Mutating a nanobody against an ATP-cone protein

The surface this nanobody covers is a largely helical patch on an ATP-cone domain-containing protein from the Microgenomates group. All structures and binding outcomes here are computer predictions, and none has been measured.

Target sequence: MDIKDFRIQKKDGSIEPYLPDKLVRVAMAAGLNHEQALTLGTHIYDWVITQSQPIPTSAIRDKMISELRSAYPPAANLYIWYESTKDTNPE

Starting nanobody: QVQLVESGGGLVQAGDSLRLSCAASGRTSILLNMGWFRQAPGKERERVASIIPRSSKTDYADSVKGRFTISRDNAKRTLYLQMNTLKPEDTAVYYCAALDDPPTFYWGQGTQVTVSS

This is the structural model for those sequences.
Amino acid sequence: MDIKDFRIQKKDGSIEPYLPDKLVRVAMAAGLNHEQALTLGTHIYDWVITQSQPIPTSAIRDKMISELRSAYPPAANLYIWYESTKDTNPE
Amino acid sequence: QVQLVESGGGLVQAGDSLRLSCAASGRTSILLNMGWFRQAPGKERERVASIIPRSSKTDYADSVKGRFTISRDNAKRTLYLQMNTLKPEDTAVYYCAALDDPPTFYWGQGTQVTVSS
Repeated sequence: MDIKDFRIQKKDGSIEPYLPDKLVRVAMAAGLNHEQALTLGTHIYDWVITQSQPIPTSAIRDKMISELRSAYPPAANLYIWYESTKDTNPE
Repeated sequence: QVQLVESGGGLVQAGDSLRLSCAASGRTSILLNMGWFRQAPGKERERVASIIPRSSKTDYADSVKGRFTISRDNAKRTLYLQMNTLKPEDTAVYYCAALDDPPTFYWGQGTQVTVSS
């Protein structure tokens, strides 16, 4: 099964495909190097494939925060801030 | 790109107030998500306050709630942090931050705030 076949559900109820590249980009913006961001992406992917679809975006966010807090605490703070900015126009 | 310049730091006594300013220049979008971070010696940089431009929704670290207020003046492209009832544990370098999309974090040079007892 291609990871792009996994669906996520946003707060407004809309459904969209899971896009792992977005998580890698955010991790790098938050200070991880490319190798660290790809490793993080692998950990998230391994978790995603165990979840019932559609996966709530909050579950992905919480998993990302947990991983970052464990290994990259300063990046976790930046990711939390980034995620909070997305709540400006919920549907 | 975006340039951020903080000002307003200084040495004050516990219980005093200070107002920090952050002038934003360069790329002209005033809709960037902005915030204040601080770093005390030997500690990790932590988020203090942030503001979402469209909703003006604010968020604060628990340690500063009720004492600090973030605000912005879009006409002046300036972010403010009003710090009331300052405590020695507020001593840190305070950094202005902006978050662009696709995600990029911009940082100012920092302004020192020292609160003596």

Numbering runs sequentially along each chain, without an antibody scheme. The patch spans target Val26, Ala29 and Ala30, and a second stretch from Pro74 to Thr88. Each step mutates the working design, meaning the best so far, and is compared with it.

1. Binder Ile52 in CDR2 rests against target Thr85 and Thr88, while Ala98 in CDR3 grazes target Trp81. Do I52L and A98V together leave predicted binding intact? Result: Yes, essentially untouched, and the working design stays. Leu52 keeps Thr85 but lets go of Thr88, and Val98 remains marginal. Both mutations preserve aliphatic character, which may explain the tolerance.

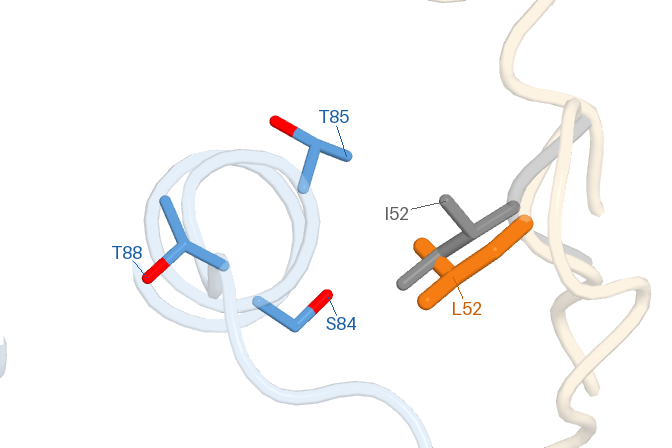
I52L beside target Ser84, Thr85 and Thr88, with the old side chain gray, the new one orange and target residues blue. The close-ups each come from a single predicted structure, whose polar contacts are dashed; the text goes by what most predictions agree on, which may be fewer bonds.

2. Binder Gly35 in CDR1 lies just within reach of target Trp81, and Ile52 meets target Thr85 and Thr88. Is the G35Y and I52F variant expected to keep, gain or lose binding? Result: It is likely to lose a great deal, and is dropped. No reliable complex emerges. The added rings may crowd the interface, though neither can be blamed individually.

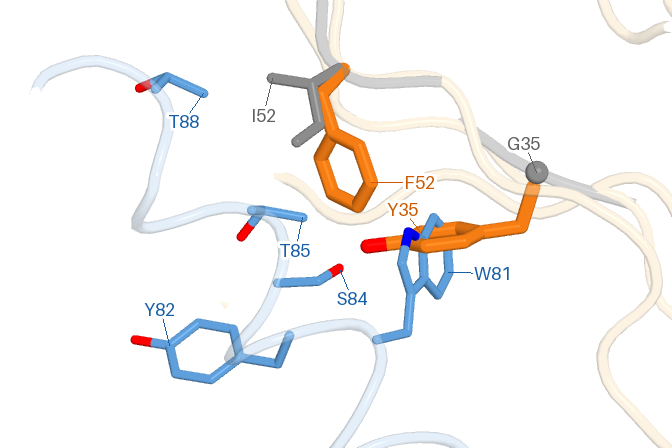
I52F and G35Y laid onto the earlier pose, near target Trp81, Tyr82, Ser84, Thr85 and Thr88.

3. Binder Leu99 in CDR3 nestles against target Trp81 and Tyr82. How does predicted affinity change with L99W? Result: It falls steeply, so leucine stays. The variant cannot be placed on the target with confidence. A broad, rigid indole probably does not fit where leucine meets these aromatic rings.

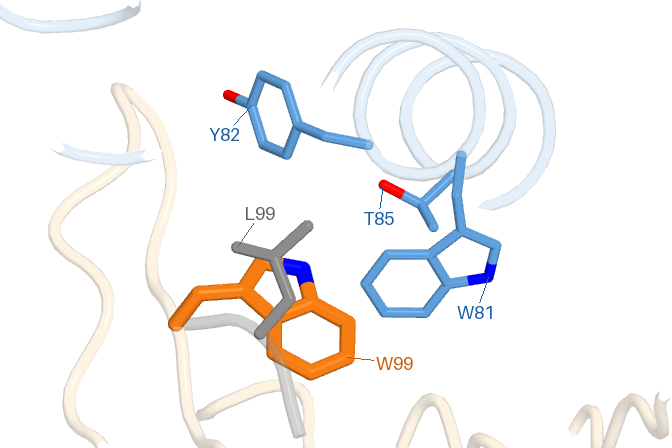
L99W with target Trp81, Tyr82 and Thr85.

4. Binder Asn33 in CDR1 contacts target Thr85, and Ser50 in CDR2 contacts target Trp81. Could N33V with S50V boost affinity? Result: No, the pair likely reduces it sharply and is discarded. The binding geometry becomes uncertain. Valine branches close to the backbone and has no polar group, so either shape or lost polarity could be responsible.

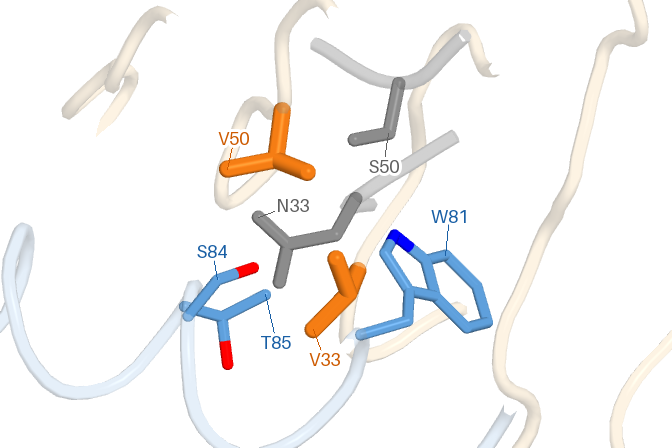
N33V and S50V with target Trp81, Ser84 and Thr85.

5. Binder Met34 in CDR1 only brushes target Trp81, while Phe105 in CDR3 lies against target Ala29, Ala30, Leu78 and Trp81. Do M34S and F105Y raise, lower or preserve predicted binding? Result: They raise it greatly, and both enter the working design. Tyr105 gives up Ala30, keeps the other contacts and hydrogen-bonds to the backbone of Leu78. Ser34 stays peripheral, but binder Leu32 now reaches target Thr85, and binder Asn33 touches Trp81 and hydrogen-bonds to Thr85. The new hydroxyl may anchor the ring while CDR1 settles closer, but the credit belongs to the pair.

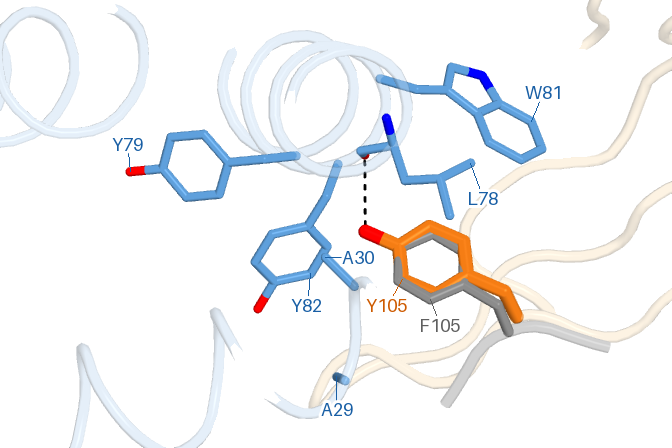
F105Y among target Ala29, Ala30, Leu78, Tyr79, Trp81 and Tyr82.

6. Binder Pro102 in CDR3 has no lasting contact with the target. Would P102Y be a setback for predicted binding? Result: No, it is a plain advance and joins the working design. Tyr102 leans on target Arg25 and forms a backbone hydrogen bond to it. The hydrogen bond from binder Asp101 to target Tyr82 also becomes a backbone one. Aromatic rings pair well with arginine, and removing proline may let the loop adjust.

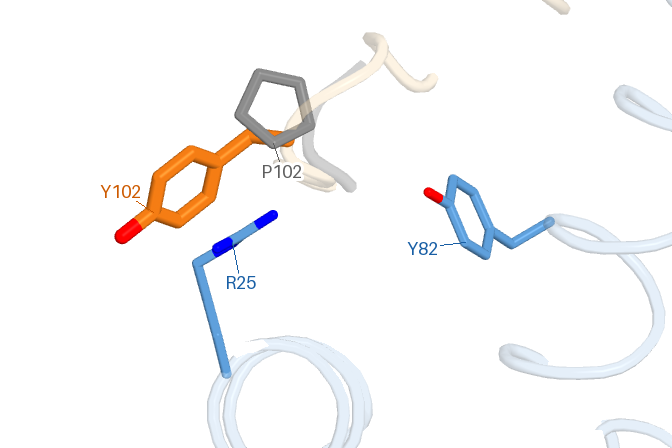
P102Y with target Arg25 and Tyr82.

7. Binder Ala97 in CDR3 touches target Trp81, and Tyr105 contacts target Ala29, Leu78 and Trp81, bonding to the Leu78 backbone. Do A97G and Y105L leave predicted binding intact? Result: No, they impair it severely and are rejected. Gly97 hardly reaches Trp81, and Leu105 loses Ala29 and the hydrogen bond. Binder Leu99, Asp101 and Pro103 also lose their links to target Thr85, Tyr82 and Ala29, respectively. Shrinking both side chains probably leaves the interface underfilled.

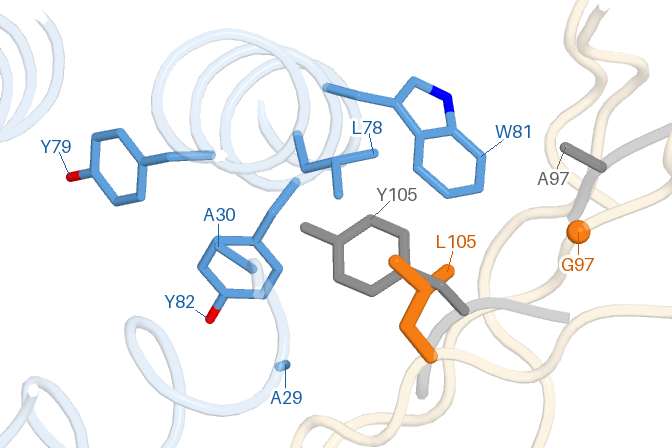
Y105L and A97G with target Ala29, Ala30, Leu78, Tyr79, Trp81 and Tyr82.

8. Binder Ser50 sits against target Trp81, and Pro103 in CDR3 tucks against target Val26, Ala29 and Tyr82. Should the S50R and P103Y variant keep, gain or lose binding? Result: A heavy loss is likely, and neither mutation is kept. No dependable arrangement is found. Both replace compact residues with bulky ones, so either could obstruct the fit.

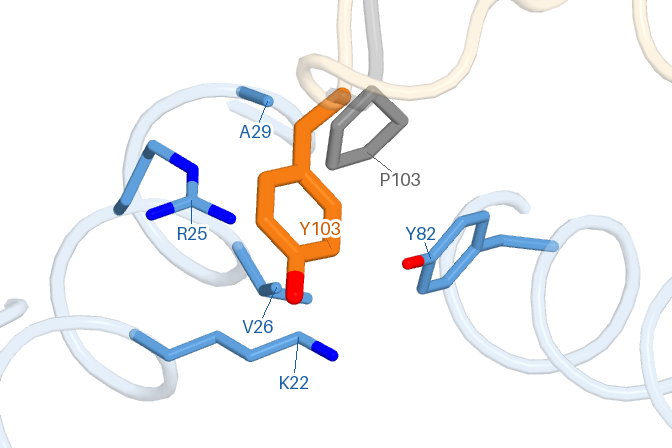
P103Y laid onto the earlier pose, near target Lys22, Arg25, Val26, Ala29 and Tyr82.

9. Binder Tyr105 sits among target Ala29, Leu78 and Trp81, hydrogen-bonded to the Leu78 backbone. What happens to predicted affinity with Y105R? Result: It falls drastically, and tyrosine remains. The complex is no longer reliably modelled. Arginine can donate hydrogen bonds, but its charge is probably unwelcome among these nonpolar side chains.

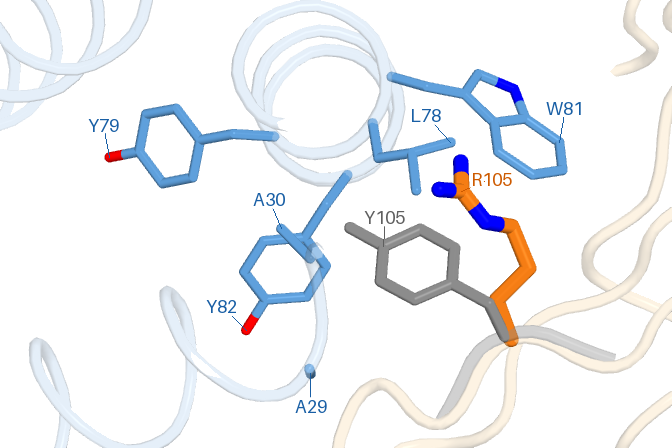
Y105R laid onto the earlier pose, near target Ala29, Ala30, Leu78, Tyr79, Trp81 and Tyr82.

10. Binder Asp101 in CDR3 makes a backbone hydrogen bond to target Tyr82. Could D101I strengthen binding? Result: No, it likely weakens it and is set aside. Ile101 merely skims Tyr82, while binder Leu99 loses target Thr85 and binder Tyr102 stops leaning on target Arg25. A new backbone hydrogen bond between binder Arg45 and target Asn77 does not compensate. The branched side chain may distort the loop.

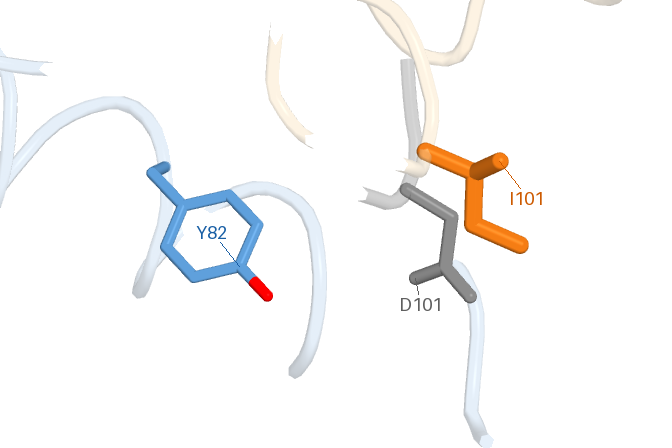
D101I beside target Tyr82.

11. Binder Arg54 in CDR2 grazes target Asn89, and Pro103 contacts target Val26, Ala29 and Tyr82. Do R54W and P103F raise, lower or preserve predicted binding? Result: They lower it greatly and are dropped. No trustworthy binding mode appears. As in step 8, an aromatic ring may be too large for position 103, but again a second mutation clouds the inference.

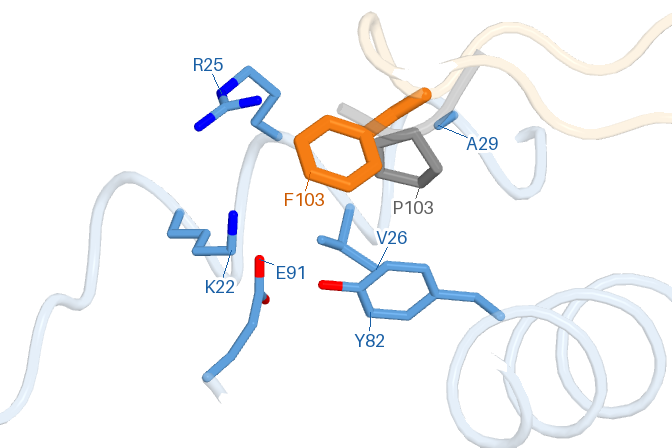
P103F with target Lys22, Arg25, Val26, Ala29, Tyr82 and Glu91.

12. Binder Leu32 in CDR1 meets target Thr85, and Leu99 meets target Trp81, Tyr82 and Thr85. Would L32S with L99F set predicted binding back? Result: Yes, it worsens greatly, so both leucines stay. Ser32 makes no steady contact, and Phe99 keeps the aromatic neighbours but loses Thr85. Binder Asn33 parts from Trp81 and loses its bond to Thr85, and the backbone bond from binder Asp101 to Tyr82 disappears. The leucines seem better shaped to enclose Thr85, though their separate contributions are unresolved.

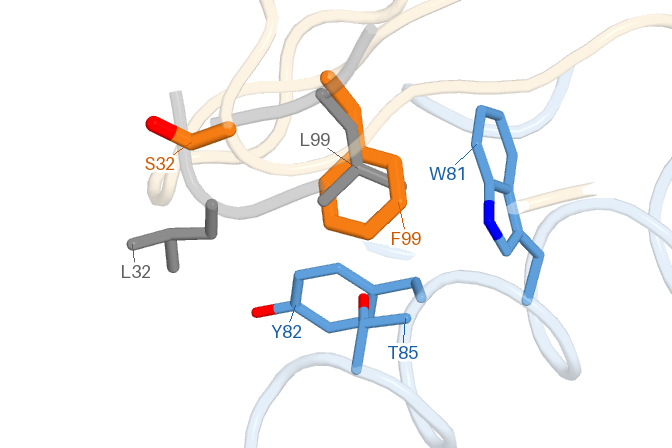
L99F and L32S with target Trp81, Tyr82 and Thr85.

13. Binder Ala98 has only glancing contact with target Trp81. Does A98G leave predicted binding intact? Result: Yes, it is about level, and the working design is unchanged. Gly98 is equally marginal, and a new salt bridge between binder Asp101 and target Lys86 brings no clear benefit. Together with step 1, this suggests that the side chain at 98 contributes little.

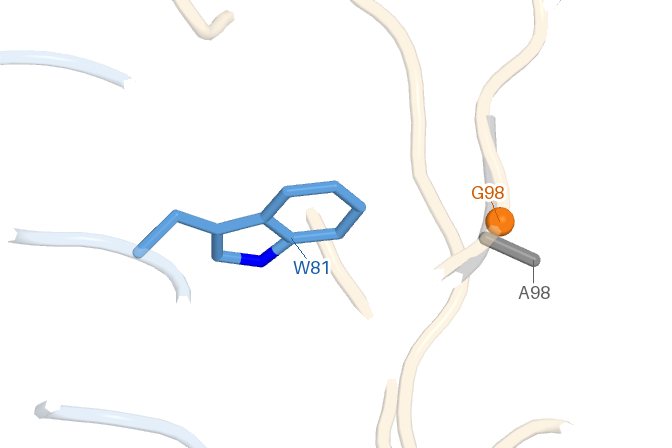
A98G beside target Trp81.

14. In CDR2, binder Arg54 brushes target Asn89 and Ser55 brushes target Thr88. Is the R54H and S55Q variant expected to keep, gain or lose binding? Result: It is likely to lose some, and is not adopted. Neither new residue holds a contact. Binder Ile52 leaves Thr88, and binder Asn33 loses target Trp81 and its bond to target Thr85. These edge residues may help position their neighbours.

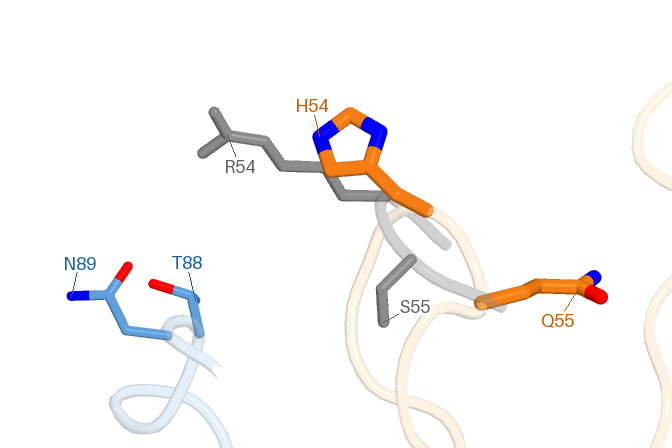
R54H and S55Q with target Thr88 and Asn89.

15. Binder Asp100 in CDR3 scarcely reaches target Tyr82. How does predicted affinity respond to D100G? Result: It falls sharply, so aspartate stays. Gly100 gains a backbone hydrogen bond to Tyr82 as binder Asp101 loses its own. Binder Tyr102 and Tyr105 now touch Tyr82, and binder Arg54 reaches target Glu91, but binder Asn33 loses target Trp81 and its bond to target Thr85. The contacts alone do not explain so large a fall; glycine may loosen the loop.

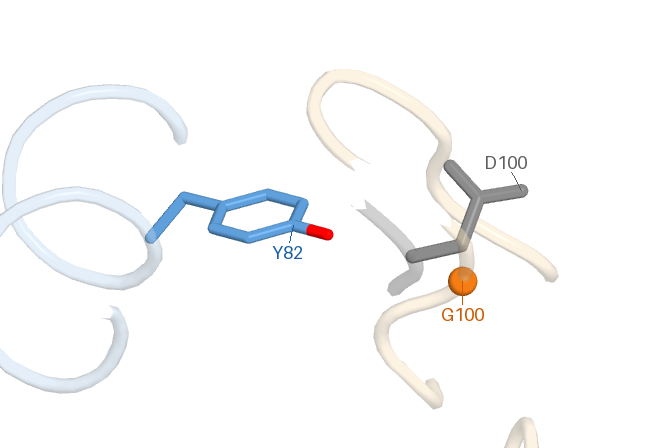
D100G beside target Tyr82.

16. Binder Pro103 fits against target Val26, Ala29 and Tyr82. Could P103N boost affinity? Result: No, it likely cuts it severely and is rejected. Asn103 keeps only Tyr82. Binder Asp101 and Tyr102 lose their backbone bonds to target Tyr82 and Arg25, and binder Leu99 leaves target Thr85, although binder Arg45 gains a backbone bond to target Asn77. Proline probably supplies both a compact nonpolar surface and a loop shape that asparagine, tyrosine and phenylalanine cannot match.

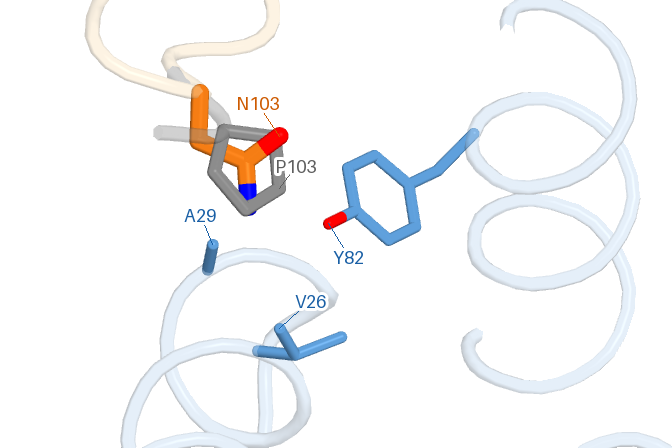
P103N with target Val26, Ala29 and Tyr82.

17. Binder Gly35 makes only faint contact with target Trp81. Does G35S raise, lower or preserve predicted binding? Result: It lowers it greatly, and glycine remains. The variant finds no convincing position on the target. Consistent with step 2, there may be no room for a side chain beside Trp81.

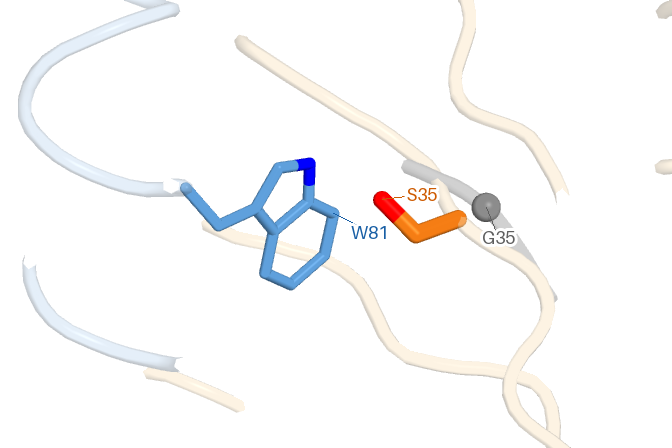
G35S laid onto the earlier pose, beside target Trp81.

18. Binder Tyr105 touches target Ala29, Leu78 and Trp81 and bonds to the Leu78 backbone. Would Y105K be a move backward? Result: Yes, predicted binding worsens drastically, and the mutation is discarded. No well-defined complex results. Like arginine, lysine probably brings a flexible, charged chain to a site better filled by a neutral ring.

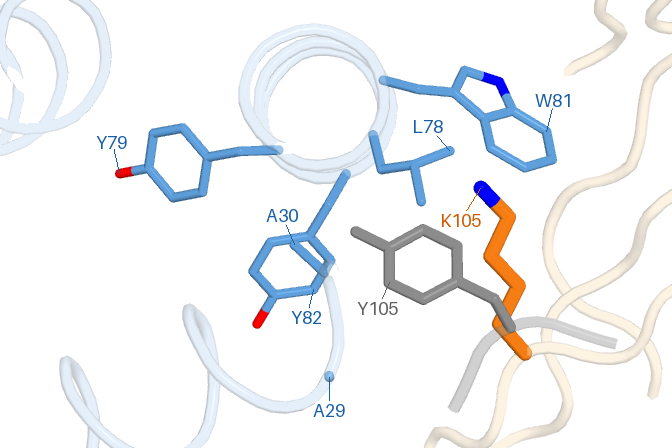
Y105K laid onto the earlier pose, near target Ala29, Ala30, Leu78, Tyr79, Trp81 and Tyr82.

The best design overall comes from step 6 and carries M34S, P102Y and F105Y. Its interface is modelled with confidence, and its predicted binding is far better than that of the starting nanobody.

Final nanobody: QVQLVESGGGLVQAGDSLRLSCAASGRTSILLNSGWFRQAPGKERERVASIIPRSSKTDYADSVKGRFTISRDNAKRTLYLQMNTLKPEDTAVYYCAALDDYPTYYWGQGTQVTVSS

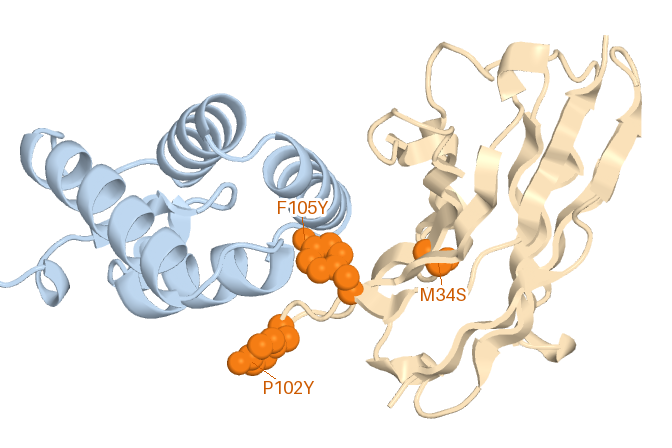
The whole final complex, with the target pale blue, the binder pale orange and side chains that differ from the start as orange spheres.

The predictions favor a binder that closely surrounds target Trp81 and its neighbours Leu78, Tyr82 and Thr85. Binder Phe37, Arg47, Ser50, Ala97 and Leu99 meet Trp81, while Phe37 and Trp107 cover Leu78. Binder Leu32 and Asn33 engage Thr85, with Ile52 and Lys57 at target Thr88.

On the binder, position 105 is best served by a neutral aromatic ring, with tyrosine able to bond to the target's Leu78 backbone. The predictions also favor tyrosine at 102 against target Arg25, proline at 103 against target Val26 and Ala29, leucine at 99 and glycine at 35. Aspartates at 100 and 101 are worth keeping, probably for loop shape, whereas 98 tolerates small changes. Serine at 34 is supported only in combination with Tyr105.

The changes to avoid, by these predictions, are positive charge at 105, aromatic bulk at 99, any side chain at 35 and replacement of Pro103, even when the substitution seems to offer more contact.